The starting design is a 67-residue minibinder that lays two helices against a largely helical face of a STAS domain-containing protein from Nitrospira. All structures and outcomes described here are computed predictions, and none comes from an assay.

Target sequence: MYVDQRHLGDVVILDCCGRFDETDHSNFMNQIENLQGQGLTTVVLNLTSLYFLDPKVISLLHFAHEFLQSSGGSLSLVSPLSAVQNELNLANIPDSIPTYPTLYDALHRPYTFDKKNTPVAETALA

Starting binder sequence: SLYRFSDDEEAMLRRGFERYKSNAAIIRIYIRYLRRLIEDGPYEPESRARIQRLYDEFARHYERLIQ

Predicted complex (target, then binder):
Amino acid sequence: MYVDQRHLGDVVILDCCGRFDETDHSNFMNQIENLQGQGLTTVVLNLTSLYFLDPKVISLLHFAHEFLQSSGGSLSLVSPLSAVQNELNLANIPDSIPTYPTLYDALHRPYTFDKKNTPVAETALA
Amino acid sequence: SLYRFSDDEEAMLRRGFERYKSNAAIIRIYIRYLRRLIEDGPYEPESRARIQRLYDEFARHYERLIQ
């Protein structure tokens, strides 16, 4: 997987390209930990250019979400309709990690979840 | 087919464990990750045993942290 990092104010956008599989575990965890160490804990994982997501990395997504939350931050996903989105749905990821079809939606976030699994996301611009 | 737990993944988890060894909240996140690996995948028996040993080791450390 190739990952490009961008900044938009306090938000970090990780543009993921190619395939996300077990060979990416080390680099991905290191990147999340380094961002946390810099105080950059609001992270959007942009999966738009990903053509494959291995089911084995679902645990990594949960790790990153919990790790960033432990510092008062968050993880959000951008995943359009694709085989990647189907994999996320099979793992019930949208029930616990905010998932959006576009980067625009992720950044402009009027976001409401059922209280059962996930905290209600509030509009950051309000 | 069965999943394999690599030496690289174990080394990464051990580095994170050492880095955050005094932070009970973060250690618990690592323990949850290891538990998810056991629950989520059909690992090869050797891989499952390695994951279980890491889980037991990290859980024992966590118990010492919260005493």

The binder's first helix runs past target His25, Ser26 and Met29, and its Arg19 forms a salt bridge with target Glu33. The second helix covers target Ser59, His62, Phe63, Glu66 and Phe67. Each step makes one or more replacements in the template, the best design so far.

## Step 1: A25K

Binder Ala25, in the second helix, has no steady target contact. Predicted affinity is essentially flat with A25K. The lysine reaches target Ser70 while binder Glu9 stops packing on target His25, and the replacement is not kept.

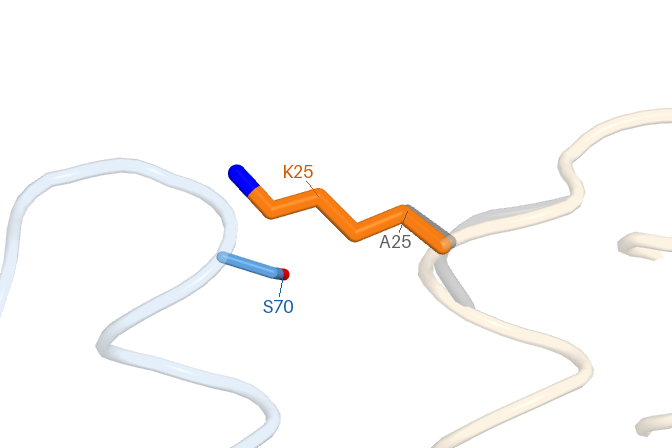
A25K beside target Ser70, with the old side chain gray, the new one orange and target residues blue. The close-ups each come from a single predicted structure, whose polar contacts are dashed; a bond that most other predictions lack is treated as absent in the text.

## Step 2: R19E

R19E reverses the charge of the first-helix arginine that pairs with target Glu33. The modelled complex seems much more loosely bound. Two carboxylates now lie close together, so repulsion has probably replaced attraction.

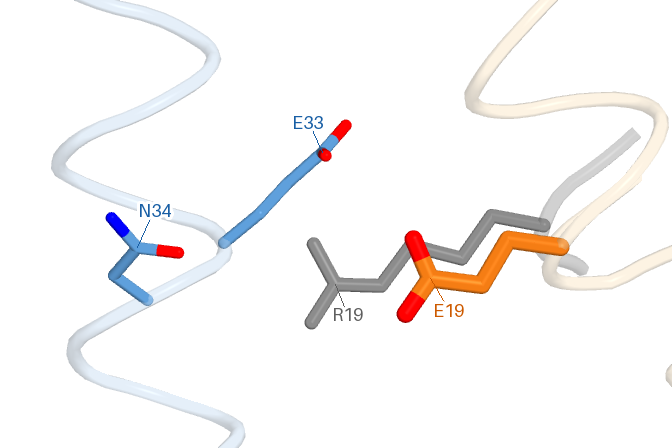
R19E with target Glu33 and Asn34.

## Step 3: L13V/Y20K/I29R

Binder Leu13 grazes target Met29, Tyr20 rests on target Phe67, and Ile29 lies against target Phe63 and Glu66. Compared with the template, L13V/Y20K/I29R produces far looser predicted binding. No reliable pose emerges. Placing charges against the phenylalanines may be costly, although no single replacement can be blamed.

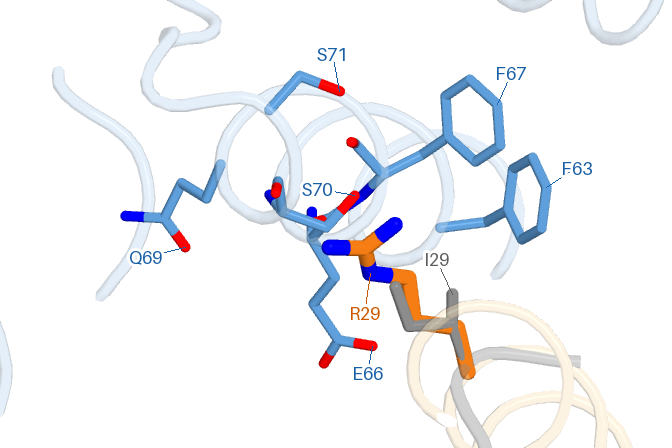
I29R, laid onto the earlier design's pose, with target Phe63, Glu66, Phe67 and Ser70.

## Step 4: Y20F

Y20F removes the hydroxyl from the binder ring that packs on target Phe67. The affinity prediction hardly moves. Phe20 keeps that contact and also touches target Glu33, suggesting that the hydroxyl is dispensable. The template is unchanged.

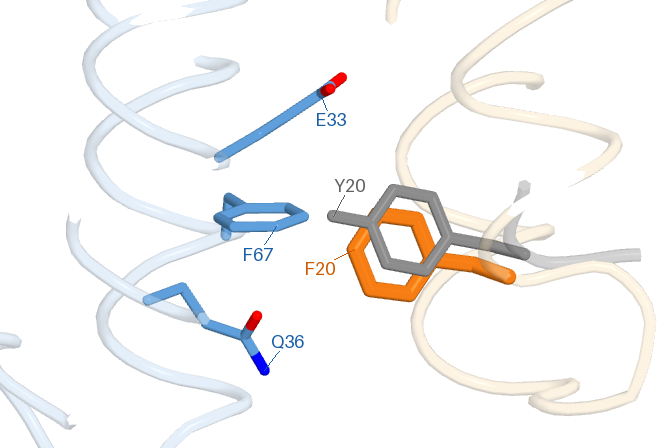
Y20F with target Glu33, Gln36 and Phe67.

## Step 5: R32M/R36Q/L37I

In the second helix, Arg36 packs on target Ser59 and His62 and forms a salt bridge with Glu66. Binder Arg32 and Leu37 only brush target Glu66 and Ser59, respectively. With R32M/R36Q/L37I, the complex is predicted to be far more loosely bound, and its arrangement is uncertain. Removing both positive charges near target Glu66 is a plausible cause.

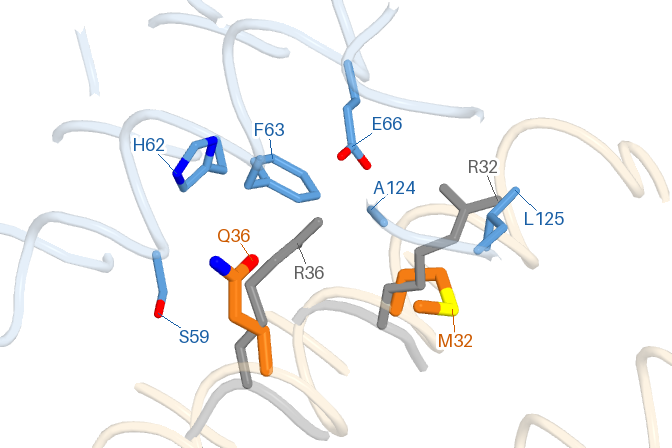
R36Q and R32M with target Ser59, His62, Phe63 and Glu66.

## Step 6: A24P/R32K/Y33R

Binder Ala24 makes no lasting contact, Arg32 skims target Glu66, and Tyr33 packs on target Ser59 and Phe63. Relative to the template, A24P/R32K/Y33R gives much weaker computed binding. The binder cannot be placed with confidence. Proline may disturb the second helix, and arginine may suit the partly nonpolar site poorly, but the effects are not separated.

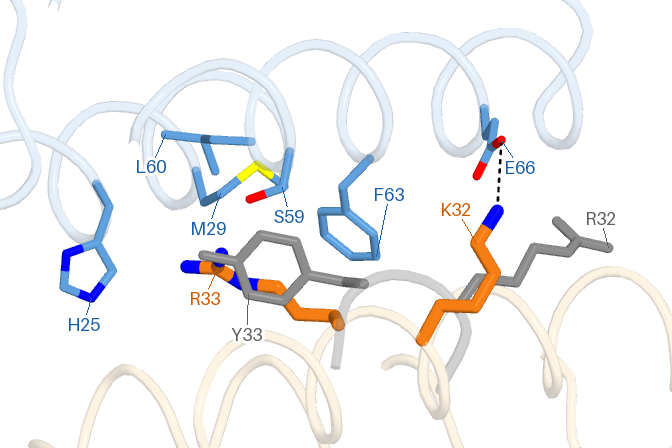
Y33R and R32K with target Met29, Ser59, Leu60, Phe63 and Glu66.

## Step 7: S22D

Ser22 sits in the loop between these two binder helices, without steady target contact. Predicted affinity stays about level with S22D. The aspartate also stays clear of the target, which probably explains the indifference, and it is not retained.

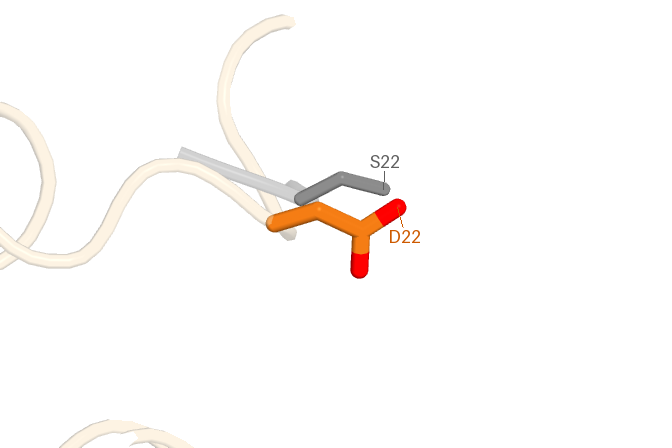
S22D, with no target residue near enough to be drawn.

## Step 8: Y3R/R15K/L37A

Tyr3, in the binder's opening loop, packs on target Lys56. Binder Arg15 has no steady partner, and Leu37 grazes target Ser59. With Y3R/R15K/L37A, the modelled complex seems much less tightly bound.

Arg3 still meets target Lys56, Lys15 brushes target Asn30, and binder Tyr20 gains a hydrogen bond to target Gln36. However, target Ser59 loses touch with binder positions 36 and 37. That loss, or the positive charge beside Lys56, may be responsible.

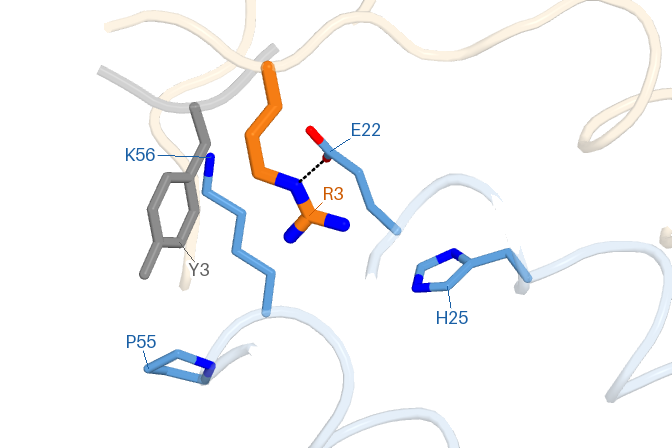
Y3R with target Glu22, His25, Pro55 and Lys56.

## Step 9: M12H/Y20M/Y33F

Binder Met12 lies across target His25, Ser26 and Met29, while Tyr20 covers target Phe67 and Tyr33 meets target Ser59 and Phe63. Against the template, M12H/Y20M/Y33F produces looser predicted binding.

His12 hydrogen-bonds to target Glu33, and Phe33 packs broadly, reaching target His25, Met29 and Leu60 as well. Met20 makes no steady contact. Losing the ring at binder position 20 may outweigh the gains, though the contacts cannot settle this.

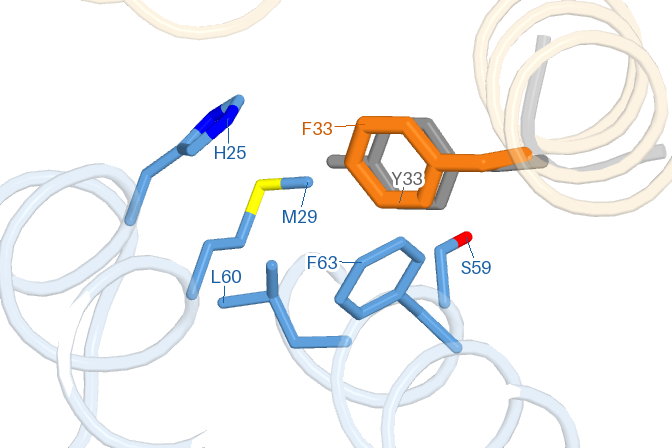
Y33F with target His25, Met29, Ser59, Leu60 and Phe63.

## Step 10: Y30P

Binder Tyr30 hydrogen-bonds to target Glu33 and packs on Phe63. Predicted affinity falls sharply with Y30P, and no dependable pose remains. Proline cannot reproduce the tyrosine's interactions and, lacking a backbone amide hydrogen, probably distorts the second helix too.

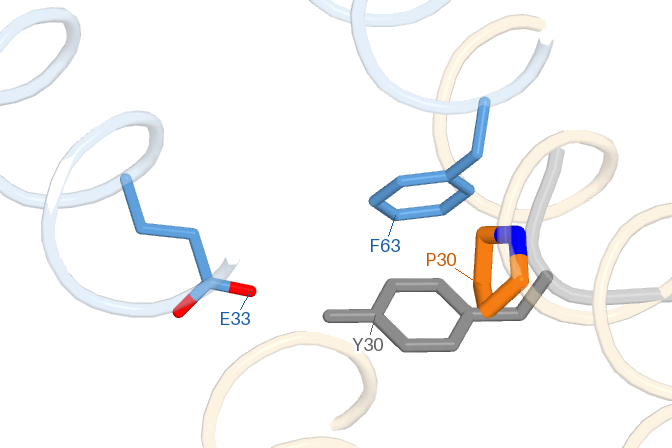
Y30P with target Glu33 and Phe63.

## Step 11: Y33H

Y33H puts a smaller ring at the binder position facing target Ser59 and Phe63. The complex seems about as tightly bound in the model. His33 preserves both contacts, so a flat ring may be sufficient here. Binder Glu9 trades its hydrogen bond to target His25 for a salt bridge with Lys56, which binder Tyr43 now also touches. The template keeps its tyrosine.

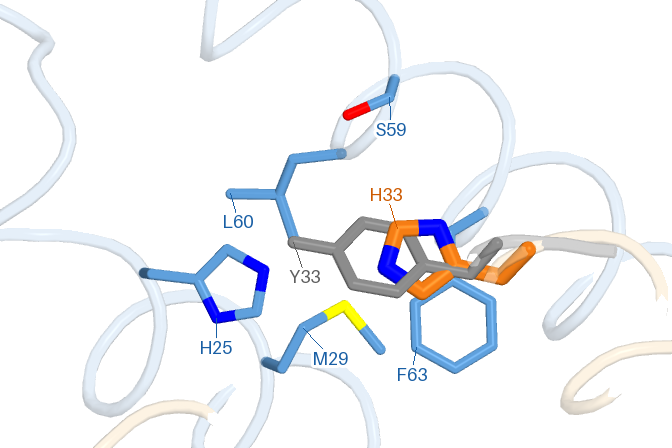
Y33H with target His25, Met29, Ser59, Leu60 and Phe63.

## Step 12: E9M

Glu9, early in the first helix, packs on and hydrogen-bonds to target His25. Compared with the template, E9M yields far weaker predicted binding. Methionine keeps only the packing, while binder Asp8 gains a backbone hydrogen bond to target Ser26. Because step 11 loses the His25 bond without penalty, the likelier cost is the missing negative charge within reach of target Lys56.

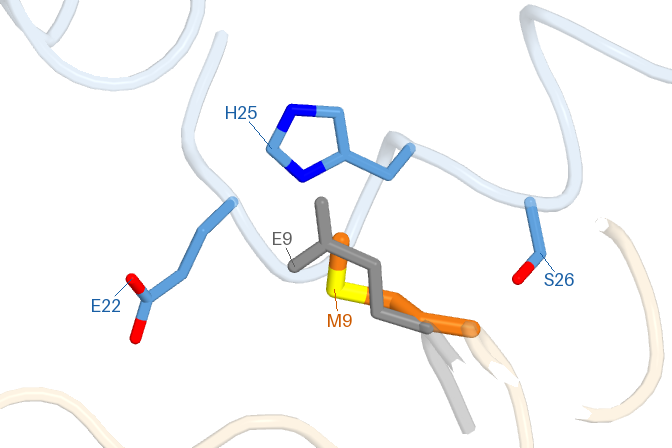
E9M with target Glu22, His25 and Ser26.

## Step 13: Y20F/A25K/G41V

Binder Tyr20 rests on target Phe67, whereas Ala25 and the loop residue Gly41 have no steady contacts. Predicted affinity rises with Y20F/A25K/G41V, and all three replacements enter the template.

Phe20 packs on target Gln36 and Phe67, Lys25 on target Ser70, and Val41 on target Lys56. Binder Tyr3 gains packing and a hydrogen bond with target Asp54, and Asp8 a backbone bond to target Ser26, while Glu9 loses its bond to target His25. The first two replacements are neutral alone, so the benefit may come from Val41, never tested singly, or from the combination.

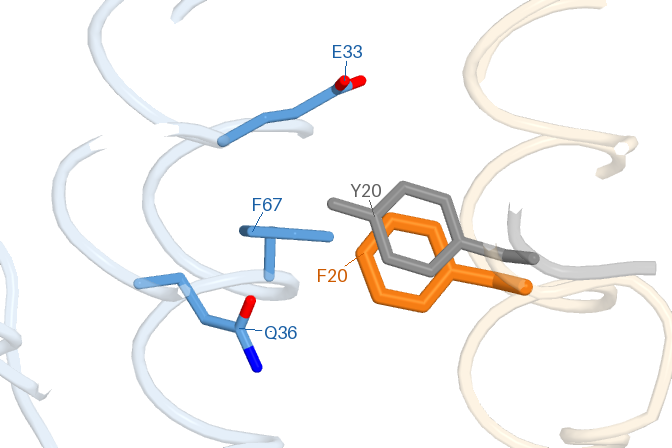
Y20F with target Glu33, Gln36 and Phe67.

## Step 14: I29Y

Binder Ile29 packs on target Phe63 and Glu66. With I29Y, the complex is predicted to be much more loosely bound. No convincing pose is found, perhaps because the ring is too bulky for the space between the helices.

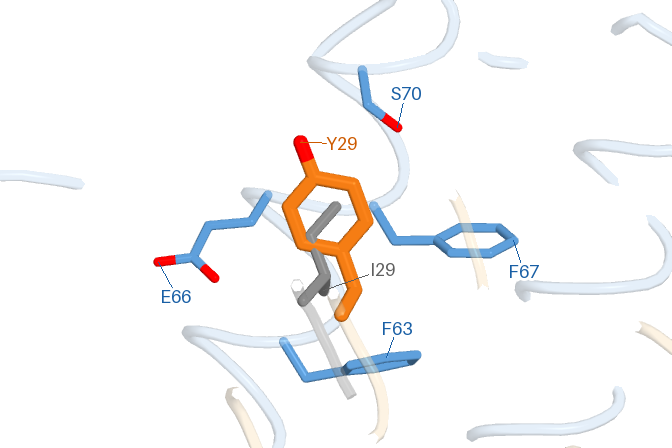
I29Y with target Phe63, Glu66, Phe67 and Ser70.

## Step 15: I29V

I29V shortens the same binder side chain, against target Phe63 and Glu66, by one carbon. Compared with the template, it produces tighter predicted binding and is carried forward. Val29 keeps both contacts and adds target Phe67, although binder Leu13 leaves target His25. The smaller residue probably lets the second helix settle more snugly.

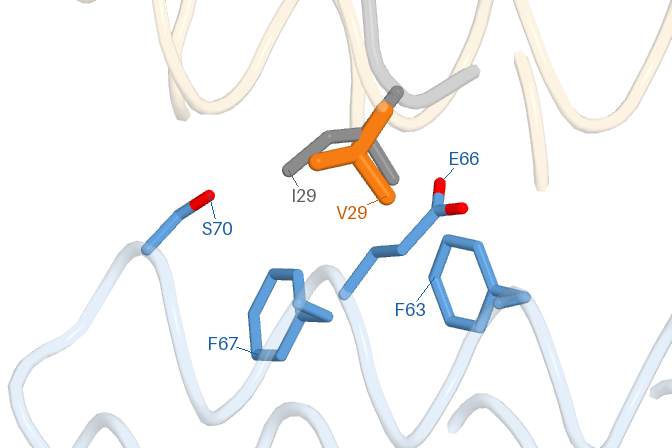
I29V with target Phe63, Glu66, Phe67 and Ser70.

## Step 16: V29M/Y33I/L37Y

Binder Val29 touches target Phe63, Glu66 and Phe67, and Leu37 skims target Ser59. In this template, Tyr33 hydrogen-bonds to target His25 and packs on Met29, Ser59, Leu60 and Phe63. Computed affinity drops steeply with V29M/Y33I/L37Y, leaving the pose unresolved. Crowding at binder positions 29 and 37, or the lost ring at 33, could each contribute.

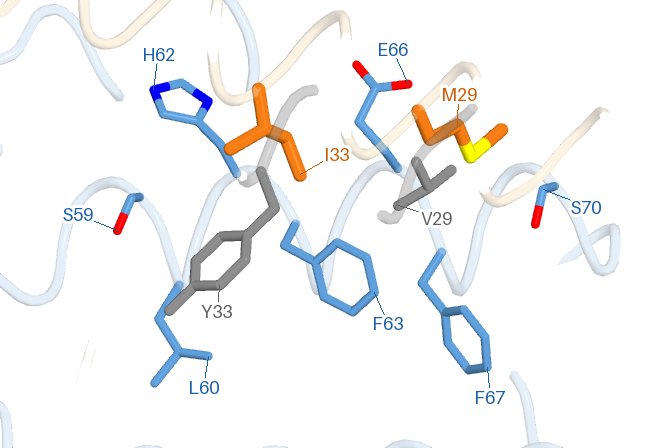
Y33I and V29M with target Ser59, Leu60, His62, Phe63, Glu66 and Phe67.

## Step 17: Y3F/F20K/V29I

Binder Tyr3 packs on target Glu22, Asp54 and Lys56 and hydrogen-bonds to Asp54. Phe20 covers target Gln36 and Phe67, and Val29 meets target Phe63, Glu66 and Phe67. With Y3F/F20K/V29I, the modelled complex seems more loosely bound.

Phe3 packs on target Asp54 and Pro55 without the hydrogen bond, and neither Lys20 nor Ile29 reaches target Phe67. Binder Arg19 regains its salt bridge to target Glu33, but Tyr33 loses its bond to target His25. Restoring isoleucine undoes step 15 and probably accounts for part of the decline.

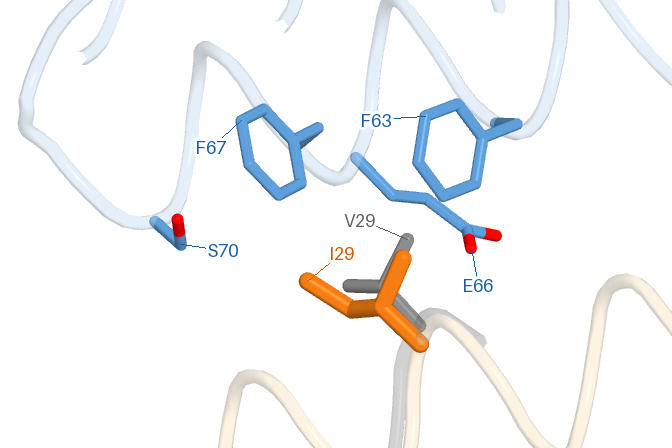
V29I with target Phe63, Glu66, Phe67 and Ser70.

## The resulting design and its target

The best design overall is that of step 15, carrying Y20F/A25K/I29V/G41V. It is predicted to bind more tightly than the start, with a confidently modelled interface.

Final binder sequence: SLYRFSDDEEAMLRRGFERFKSNAKIIRVYIRYLRRLIEDVPYEPESRARIQRLYDEFARHYERLIQ

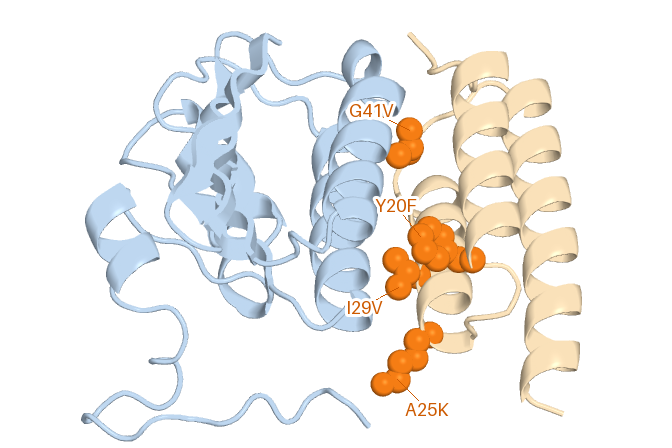
The whole final complex, with the target pale blue, the binder pale orange and side chains that differ from the start as orange spheres.

The predictions favor close nonpolar cover of target Phe63 and Phe67. On the binder, this means an aromatic ring at position 20, isoleucine at 26, a small branched residue at 29, where valine does best of those tried, and tyrosine at 30, which also bonds to target Glu33. Position 33 appears to need a ring, with tyrosine or histidine serving about equally, while Met12 covers target Ser26 and Met29.

Around this core, the models favor complementary polar groups: binder Arg36 opposite target Glu66, Glu9 near target His25 and Lys56, and Tyr3 beside target Asp54, with Val41 against target Lys56. Support for positions 3, 36 and 41 comes only from combined replacements, and positions 22 and 25 seem permissive.

The predictions argue most clearly against an acid at binder position 19, facing target Glu33, a bulky ring at 29, proline at 30 and methionine in place of Glu9. Less directly, they disfavor positively charged side chains at binder positions 20, 29 and 33, against the target's phenylalanines.